# Nanobody mutations against a cystatin domain-containing protein

Target, a cystatin domain-containing protein from Mesangiospermae: MAKLARALILSLLLLSITASVNGYDRLVGGRSEVKDVKKNKEVQELGKFSVEEFNRSQQRQGKVIRNVAFGRLRFSQVLEAQKQVVSGIKYYLTIEATTGENGEIQMFDSIVVIKPWLHSKELLKFAPSE

Starting nanobody binder, numbered sequentially along its chain: EVQLVESGGGLVQPGGSLRLSCAASGFTFSEYAMSWVRQAPGKGLEWIGRIYTTGVTKYNPSLKSLVTISRDNSKNTLYLQMNSLRAEDTATYYCARFFMLLGRFDSGGPSYWGQGTTVTVSS

Modelled complex:
């Protein structure tokens, strides 16, 4: 009974993985985990960049943003990261940051693309983790 | 080569408490976030929560008041403390290593699961 249930769960996960790869990675490399994120200075700097770029974008617009309840964020750390080779390196970060409005620690997800040959970084997405 | 082995399940009375353990081997445990997942009889998988390498935790909001996840990296062991157990908490409990993408299970990455330990909450 337990072996059959486990086999079924693994089969469903494998089917899900296969479908995702076939539809997602047609033109790009697969995603891989970044090890030892806490000590990875490059990844921690990308997390800091994400928070700072988000803050800057809110200031530049000068209008009510749907996530204004967070106020200006203070970067704490990146908790987890994946990277993916594309036309550059795409990072998927789970970031811990302190909200400026009430000092609460919350988690955010970001997507950042770097192109080292252009010395460029671009924040593609920043949103609260669900 | 990656192995996850849950233990500590059994029969417990309603209102009781139970701590589950997950022994990890075949990988550097301290470098990976870990999750607990459960499956009640006849139901689908329910994510319980996740503990990151820093010790920071995130929980399924519906279970947050009932569970506490911790880890001991020196013992390569993940724990799930459950309190005030109810009949609906009867399930097989799995520890797992998988990556989440944008707050959700990442079906495009590798995952590793234990064989599960069964908890029965009954008079």
């Amino acid at each position: 009974m337990a072996k059959l249930a486990r086999a079924l769960i693994l089969s469903l996960l494998l089917l899900s993985i296969t479908a995702s790869v076939n539809g997602y990675d047609r033109l790009v490399g697969g995603r891989s985990e970044v090890k030892d994120v806490k000590k990875n200075k490059e990844v921690q700097e990308l997390g800091k960049f994400s928070v700072e770029e988000f803050n800057r974008s809110q200031q530049r617009q000068g209008k009510v943003i749907r996530n204004v309840a967070f106020g200006r964020l203070r970067f704490s750390q990146v908790l987890e990261a994946q990277k993916q080779v594309v036309s550059g390196i795409k990072y998927y970060l789970t970031i811990e940051a302190t909200t400026g409005e009430n000092g609460e620690i919350q988690m955010f997800d970001s997507i950042v693309v770097i192109k080292p040959w252009l010395h460029s970084k671009e924040l593609l997405k920043f949103a609260p983790s669900e | 080569e990656v192995q996850l082995v849950e233990s500590g399940g059994g029969l417990v009375q309603p209102g009781g408490s139970l701590r589950l353990s997950c022994a990890a081997s075949g990988f550097t445990f301290s470098e990976y976030a870990m999750s607990w997942v459960r499956q009640a009889p006849g139901k689908g998988l329910e994510w319980i929560g996740r503990i990151y390498t820093t010790g920071v935790t995130k929980y399924n909001p519906s279970l947050k008041s009932l569970v506490t996840i911790s880890r001991d990296n020196s013992k390569n062991t993940l724990y799930l403390q459950m309190n005030s157990l109810r009949a609906e908490d009867t399930a097989t409990y799995y520890c797992a290593r998988f990556f989440m993408l944008l707050g959700r299970f990442d079906s495009g990455g590798p995952s590793y699961w234990g064989q599960g330990t069964t908890v029965t909450v009954s008079s």

All structures and binding outcomes described here are computed predictions, not measurements.

1. Problem: In the starting design, our first template, CDR2 residue Tyr52 rests against target Leu79, Glu80, Thr94 and Met107. Does mutating tyrosine 52 to arginine help or hurt predicted binding? Solution: It hurts greatly, and the template stays. No reliable binding pose emerges. A flexible, charged side chain probably cannot replace a flat ring lying across these target strands.

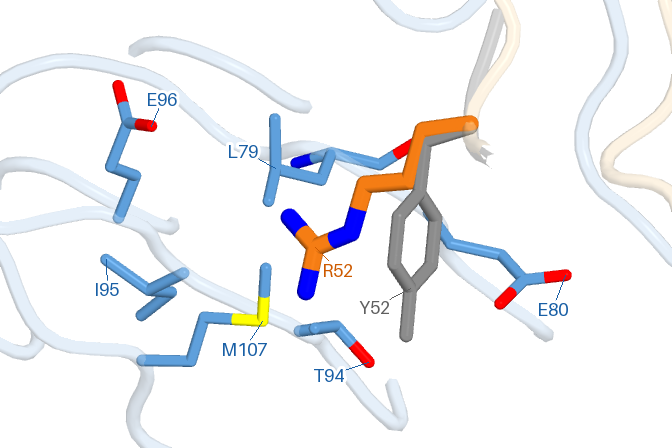
Tyrosine 52 (gray) to arginine (orange), overlaid on the template's pose, with target Leu79, Glu80, Thr94 and Met107 in blue. Each close-up shows one of several predicted models, with close polar atoms joined by dashes; the text counts only contacts that most of the models share.

2. Problem: Leu102 in the binder's CDR3 touches target Asp109 and Lys125. How does mutating leucine 102 to histidine change predicted affinity? Solution: It lowers it sharply, so leucine stays. The variant cannot be placed with confidence. Although both target residues are charged, leucine may fit against their carbon segments better than a polar ring does.

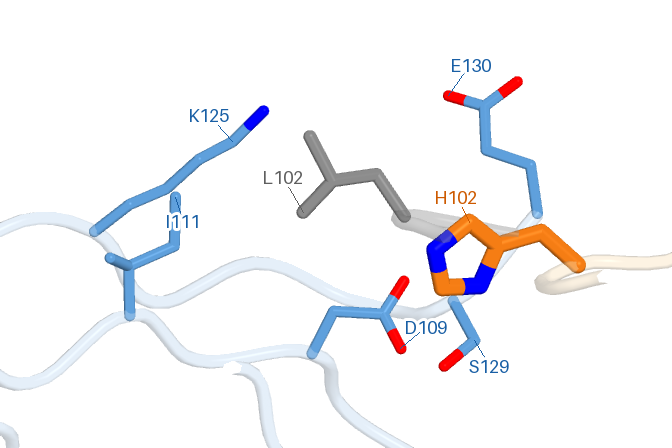
Leucine 102 to histidine, overlaid on the template's pose, with target Asp109, Ile111 and Lys125.

3. Problem: Binder Ser107, in CDR3, has no consistent contact with the target. Compared with the template, does mutating serine 107 to isoleucine improve modelled binding? Solution: No, it declines, and serine is kept. The pose becomes uncertain, and direct contacts do not explain why. A bulky, branched residue may disturb the loop's shape.

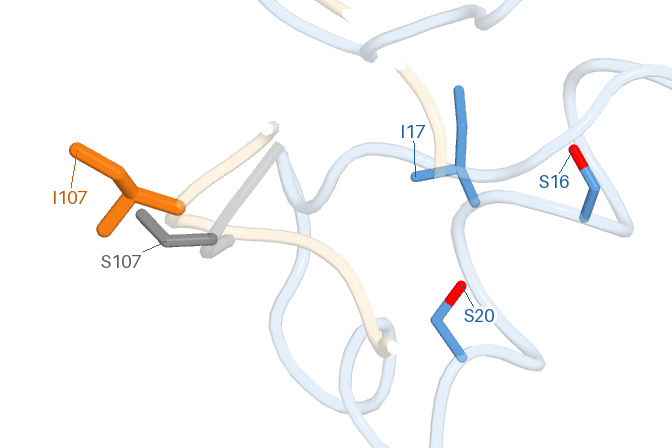
Serine 107 to isoleucine, with target Ser16, Ile17 and Ser20.

4. Problem: Lys58 in the binder's CDR2 lies against target Met107. Would mutating lysine 58 to glutamate tighten or loosen the predicted grip? Solution: Loosen it considerably, so the template stands. No convincing complex forms. Glutamate offers methionine a shorter hydrocarbon stretch, and its negative charge may be unwelcome near target Glu130.

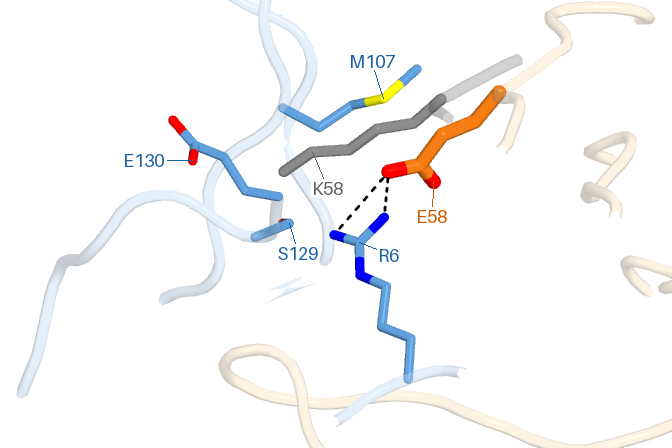
Lysine 58 to glutamate, with target Met107, Ser129 and Glu130.

5. Problem: Binder Asp106, in CDR3, forms a salt bridge with target Arg31. Can the aspartate 106 to tryptophan variant out-bind the template? Solution: No, it is predicted to fall far short and is dropped. Its placement on the target is unresolved. Losing the charge pair, having to accommodate a large ring, or both could be responsible.

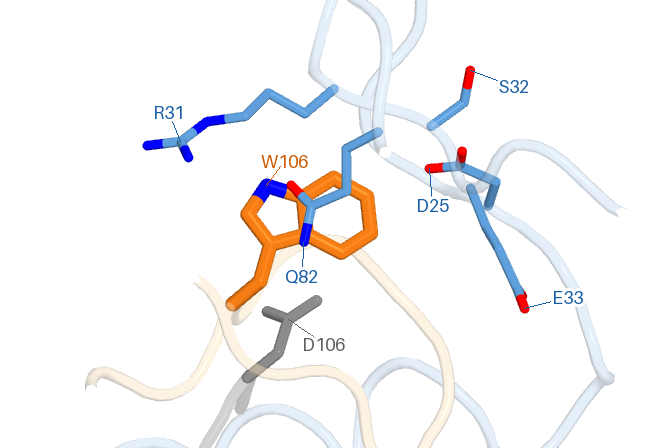
Aspartate 106 to tryptophan, with target Arg31, Ser32, Glu33 and Gln82.

6. Problem: The template still carries Ser107, which lacks a steady partner on the target. Does mutating serine 107 to aspartate help or hurt computed binding? Solution: It hurts, so serine remains. There is no dependable pose to inspect. Since hydrophobic isoleucine and charged aspartate both lose ground, this part of the loop may prefer a small, neutral residue.

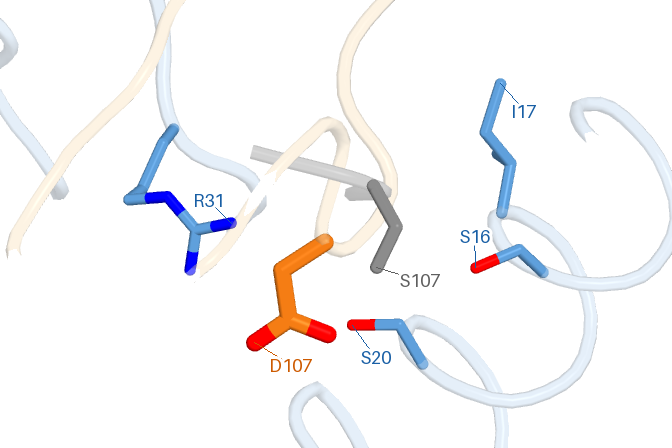
Serine 107 to aspartate, overlaid on the template's pose, with target Ser16, Ile17, Ser20 and Arg31.

7. Problem: Phe105 in the binder's CDR3 makes no lasting target contact. How does mutating phenylalanine 105 to asparagine change expected affinity? Solution: It lowers it, and the template is unchanged. The variant has no well-defined pose, and no lost contact accounts for that. The ring might support the loop from within the nanobody.

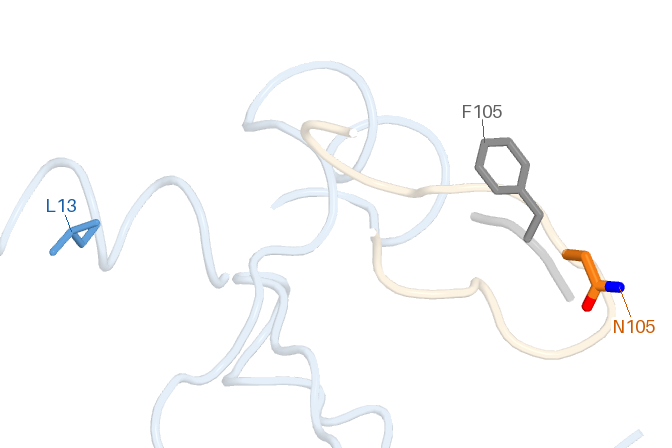
Phenylalanine 105 to asparagine, with target Leu13.

8. Problem: Binder Phe99, in CDR3, covers target strand residues Glu80, Ala81 and Gln82. Is the phenylalanine 99 to glutamate version predicted to bind better than the template? Solution: No, much worse, so phenylalanine stays. The complex cannot be modelled reliably. The likely costs are the loss of a broad packing surface and a new negative charge near target Glu80 and Glu33.

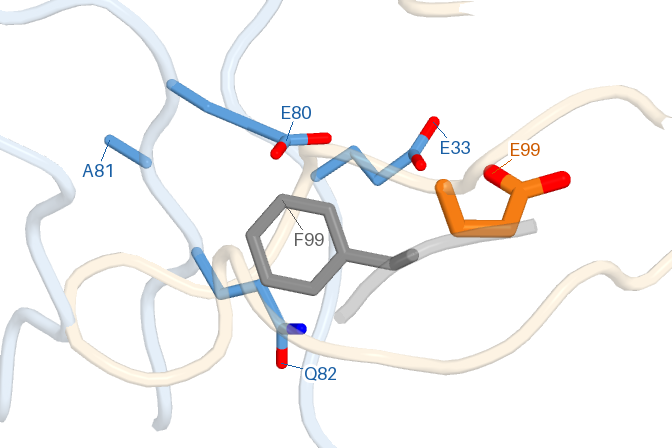
Phenylalanine 99 to glutamate, overlaid on the template's pose, with target Glu33, Glu80, Ala81 and Gln82.

9. Problem: Thr54 in the binder's CDR2 leans on target Leu79. Would mutating threonine 54 to leucine tighten or loosen the modelled grip? Solution: Loosen it greatly, and threonine is retained. No trustworthy pose results. Pairing two leucines is reasonable chemistry, but this spot may have room only for a short side chain, or the loop may depend on threonine's hydroxyl.

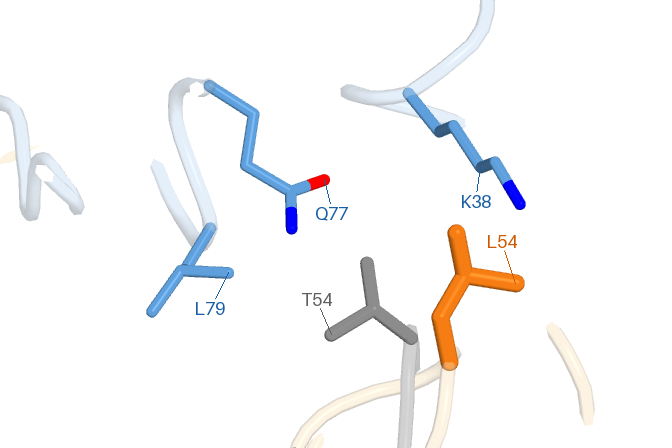
Threonine 54 to leucine, overlaid on the template's pose, with target Lys38, Gln77 and Leu79.

10. Problem: Binder Tyr32, in CDR1, sits against target Glu33. Can the tyrosine 32 to histidine variant out-bind the template? Solution: No, the prediction is roughly a tie, so tyrosine stays. Histidine only grazes target Glu33 and Glu80, and the pose shifts. Binder Ala33 gains a backbone hydrogen bond to target Glu80, while binder Glu31 approaches the like-charged target Asp36. Binder Tyr52, Val56 and Lys58 lose their respective contacts with target Glu80, Leu79 and Met107. Gains and losses plausibly cancel.

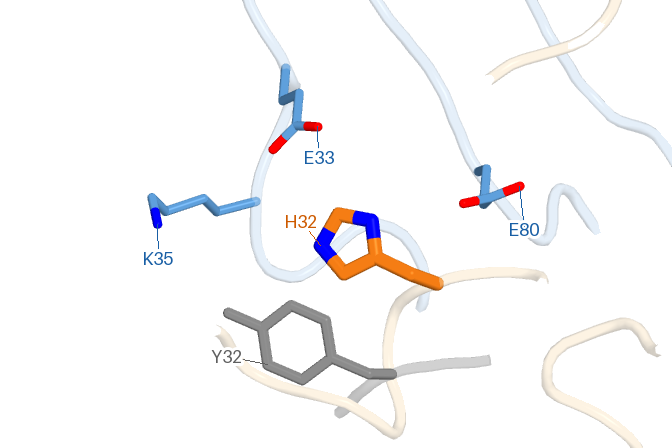
Tyrosine 32 to histidine, with target Glu33, Lys35 and Glu80.

11. Problem: Leu101 in the binder's CDR3 contacts target Tyr92. Does mutating leucine 101 to phenylalanine help or hurt predicted binding? Solution: It helps, and this variant becomes the template. Phe101 keeps the Tyr92 contact and also reaches target Asp109, Ser110 and Ile111. Elsewhere, binder Ser107 gains a backbone hydrogen bond to target Arg31. The larger, flat ring probably covers strand surface that leucine leaves unused.

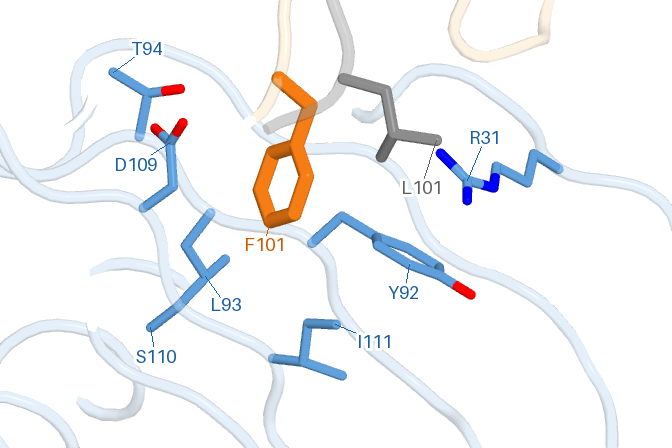
Leucine 101 to phenylalanine, with target Arg31, Tyr92, Asp109, Ser110 and Ile111.

12. Problem: Binder Phe101 now spans target Tyr92, Asp109, Ser110 and Ile111. How does mutating phenylalanine 101 to tryptophan change computed affinity? Solution: It lowers it, so phenylalanine is kept. Tryptophan touches the same residues, but the binder shifts and its Lys58 loses contact with target Glu130. With leucine and tryptophan both behind phenylalanine, the site seems best sized for a single ring.

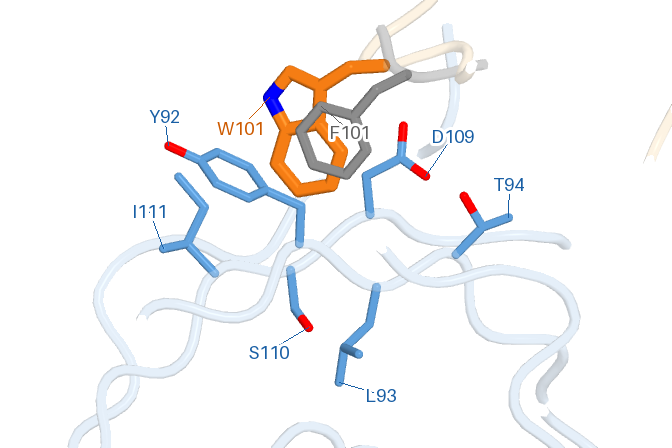
Phenylalanine 101 to tryptophan, with target Tyr92, Asp109, Ser110 and Ile111.

13. Problem: In the current template, Leu102 nestles against target Asp109 and Lys125 and makes a backbone hydrogen bond to that aspartate. Does mutating leucine 102 to lysine improve on the template's predicted binding? Solution: No, it declines, and leucine stays. Lysine keeps the hydrogen bond and still touches Lys125, but brings two positive charges together. Binder Lys58 and Phe101 lose contact with target Glu130 and Ser110 respectively, and binder Gly103 loses its hydrogen bond to target Ser129. Together with the histidine result, this suggests a preference for a nonpolar side chain.

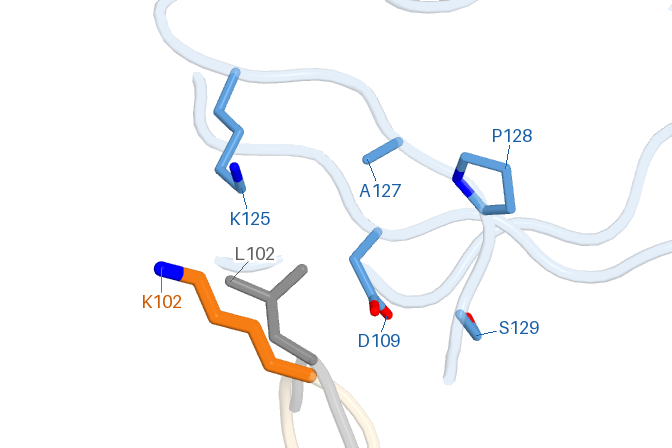
Leucine 102 to lysine, with target Asp109, Lys125 and Ser129.

14. Problem: Binder Tyr52 still lies across target Leu79, Glu80, Thr94 and Met107. Would mutating tyrosine 52 to asparagine tighten or loosen the expected grip? Solution: Loosen it severely, so the template holds. The variant finds no credible pose. Neither long, charged arginine nor short, neutral asparagine substitutes for tyrosine, which points to the ring's broad face as the useful feature.

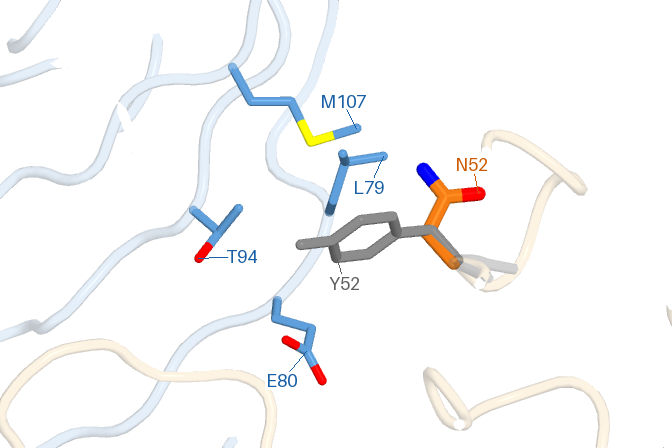
Tyrosine 52 to asparagine, overlaid on the template's pose, with target Leu79, Glu80, Thr94 and Met107.

15. Problem: Gly103 in the binder's CDR3 shares a backbone-to-backbone hydrogen bond with target Ser129. Can the glycine 103 to arginine variant out-bind the template? Solution: No, it is predicted to fall short, and glycine remains. Arginine rests on target Ser129 and Glu130 without that bond, and binder Phe99 loses contact with target Tyr92. Glycine's flexibility and lack of bulk probably let the two backbones meet.

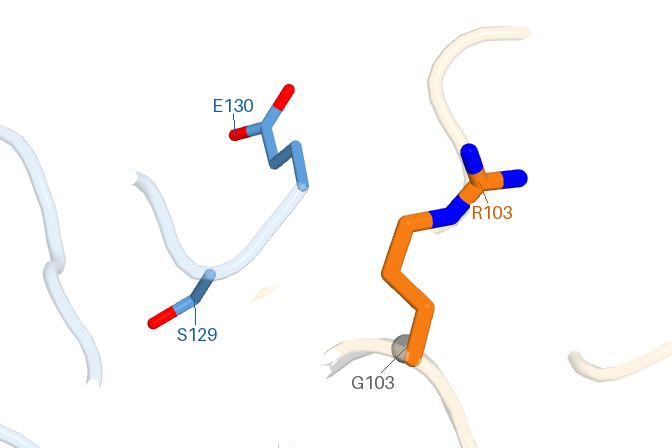
Glycine 103 to arginine, with target Ser129 and Glu130.

16. Problem: The template's Val56, in CDR2, touches target Met107. Does mutating valine 56 to glutamate help or hurt modelled binding? Solution: It hurts badly, so valine stays. The binding arrangement becomes unclear. Glutamate likely spoils a hydrophobic contact and may also be repelled by nearby target Glu96.

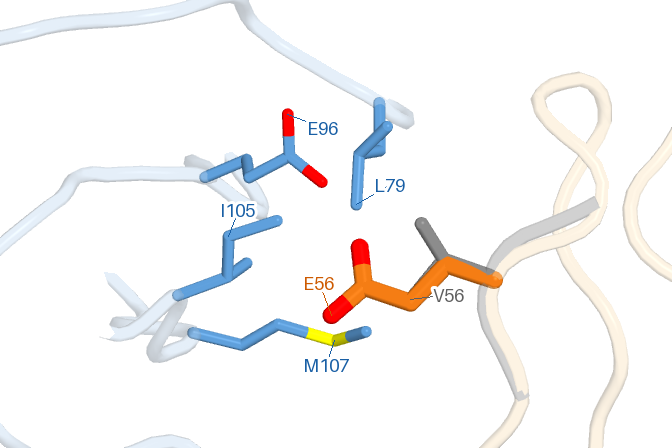
Valine 56 to glutamate, overlaid on the template's pose, with target Leu79, Glu96, Ile105 and Met107.

17. Problem: Binder Phe98, at the base of CDR3, only brushes target Glu80. How does mutating phenylalanine 98 to threonine change predicted affinity? Solution: It raises it, and this variant becomes the template. Threonine's contact with Glu80 is just as faint, but binder Phe101 now also reaches target Leu93. The benefit is probably indirect, with a smaller residue letting the loop settle more closely against the target.

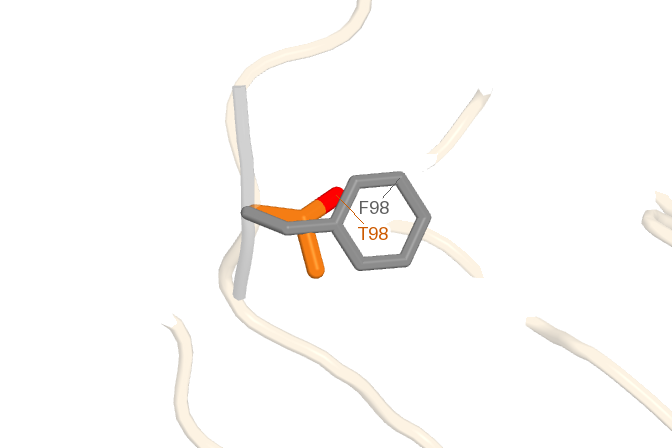
Phenylalanine 98 to threonine, with the earlier binder overlaid on the variant's pose.

The best design overall carries leucine 101 to phenylalanine and phenylalanine 98 to threonine. Its predicted binding is far better than that of the starting design, and its interface is modelled with moderate confidence.

Final sequence: EVQLVESGGGLVQPGGSLRLSCAASGFTFSEYAMSWVRQAPGKGLEWIGRIYTTGVTKYNPSLKSLVTISRDNSKNTLYLQMNSLRAEDTATYYCARTFMFLGRFDSGGPSYWGQGTTVTVSS

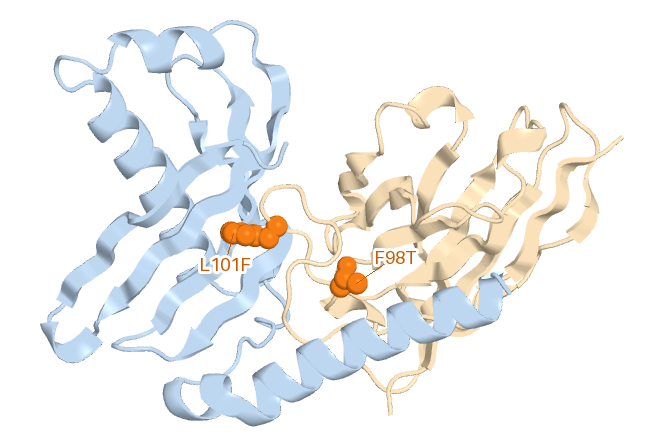
The whole final complex, with the target pale blue, the binder pale orange, and the binder's Thr98 and Phe101 side chains as orange spheres.

What does this target want from a binder? The predictions favor aromatic and nonpolar side chains laid across its strands. Binder Tyr52 covers target Leu79, Glu80, Thr94 and Met107, flanked by compact Thr54 and Val56 and the long chain of Lys58 in CDR2. In CDR3, Phe99 covers target Glu80 through Gln82 and Tyr92, Phe101 spans target Tyr92, Leu93, Asp109 and Ile111, and nonpolar Leu102 meets target Asp109 and Lys125. Threonine is favored over phenylalanine at binder position 98.

Polar contacts complete the modelled interface. Binder Arg50, untested here, forms a salt bridge with target Glu80, while binder Leu102, Gly103 and Ser107 make backbone hydrogen bonds to target Asp109, Ser129 and Arg31 respectively.

On the binder, the predictions favor avoiding glutamate at positions 56, 58 and 99, loss of the rings at 52 and 105, polar or positive residues at 102, and tryptophan at 101 or 106. They also favor keeping positions 54, 103 and 107 small.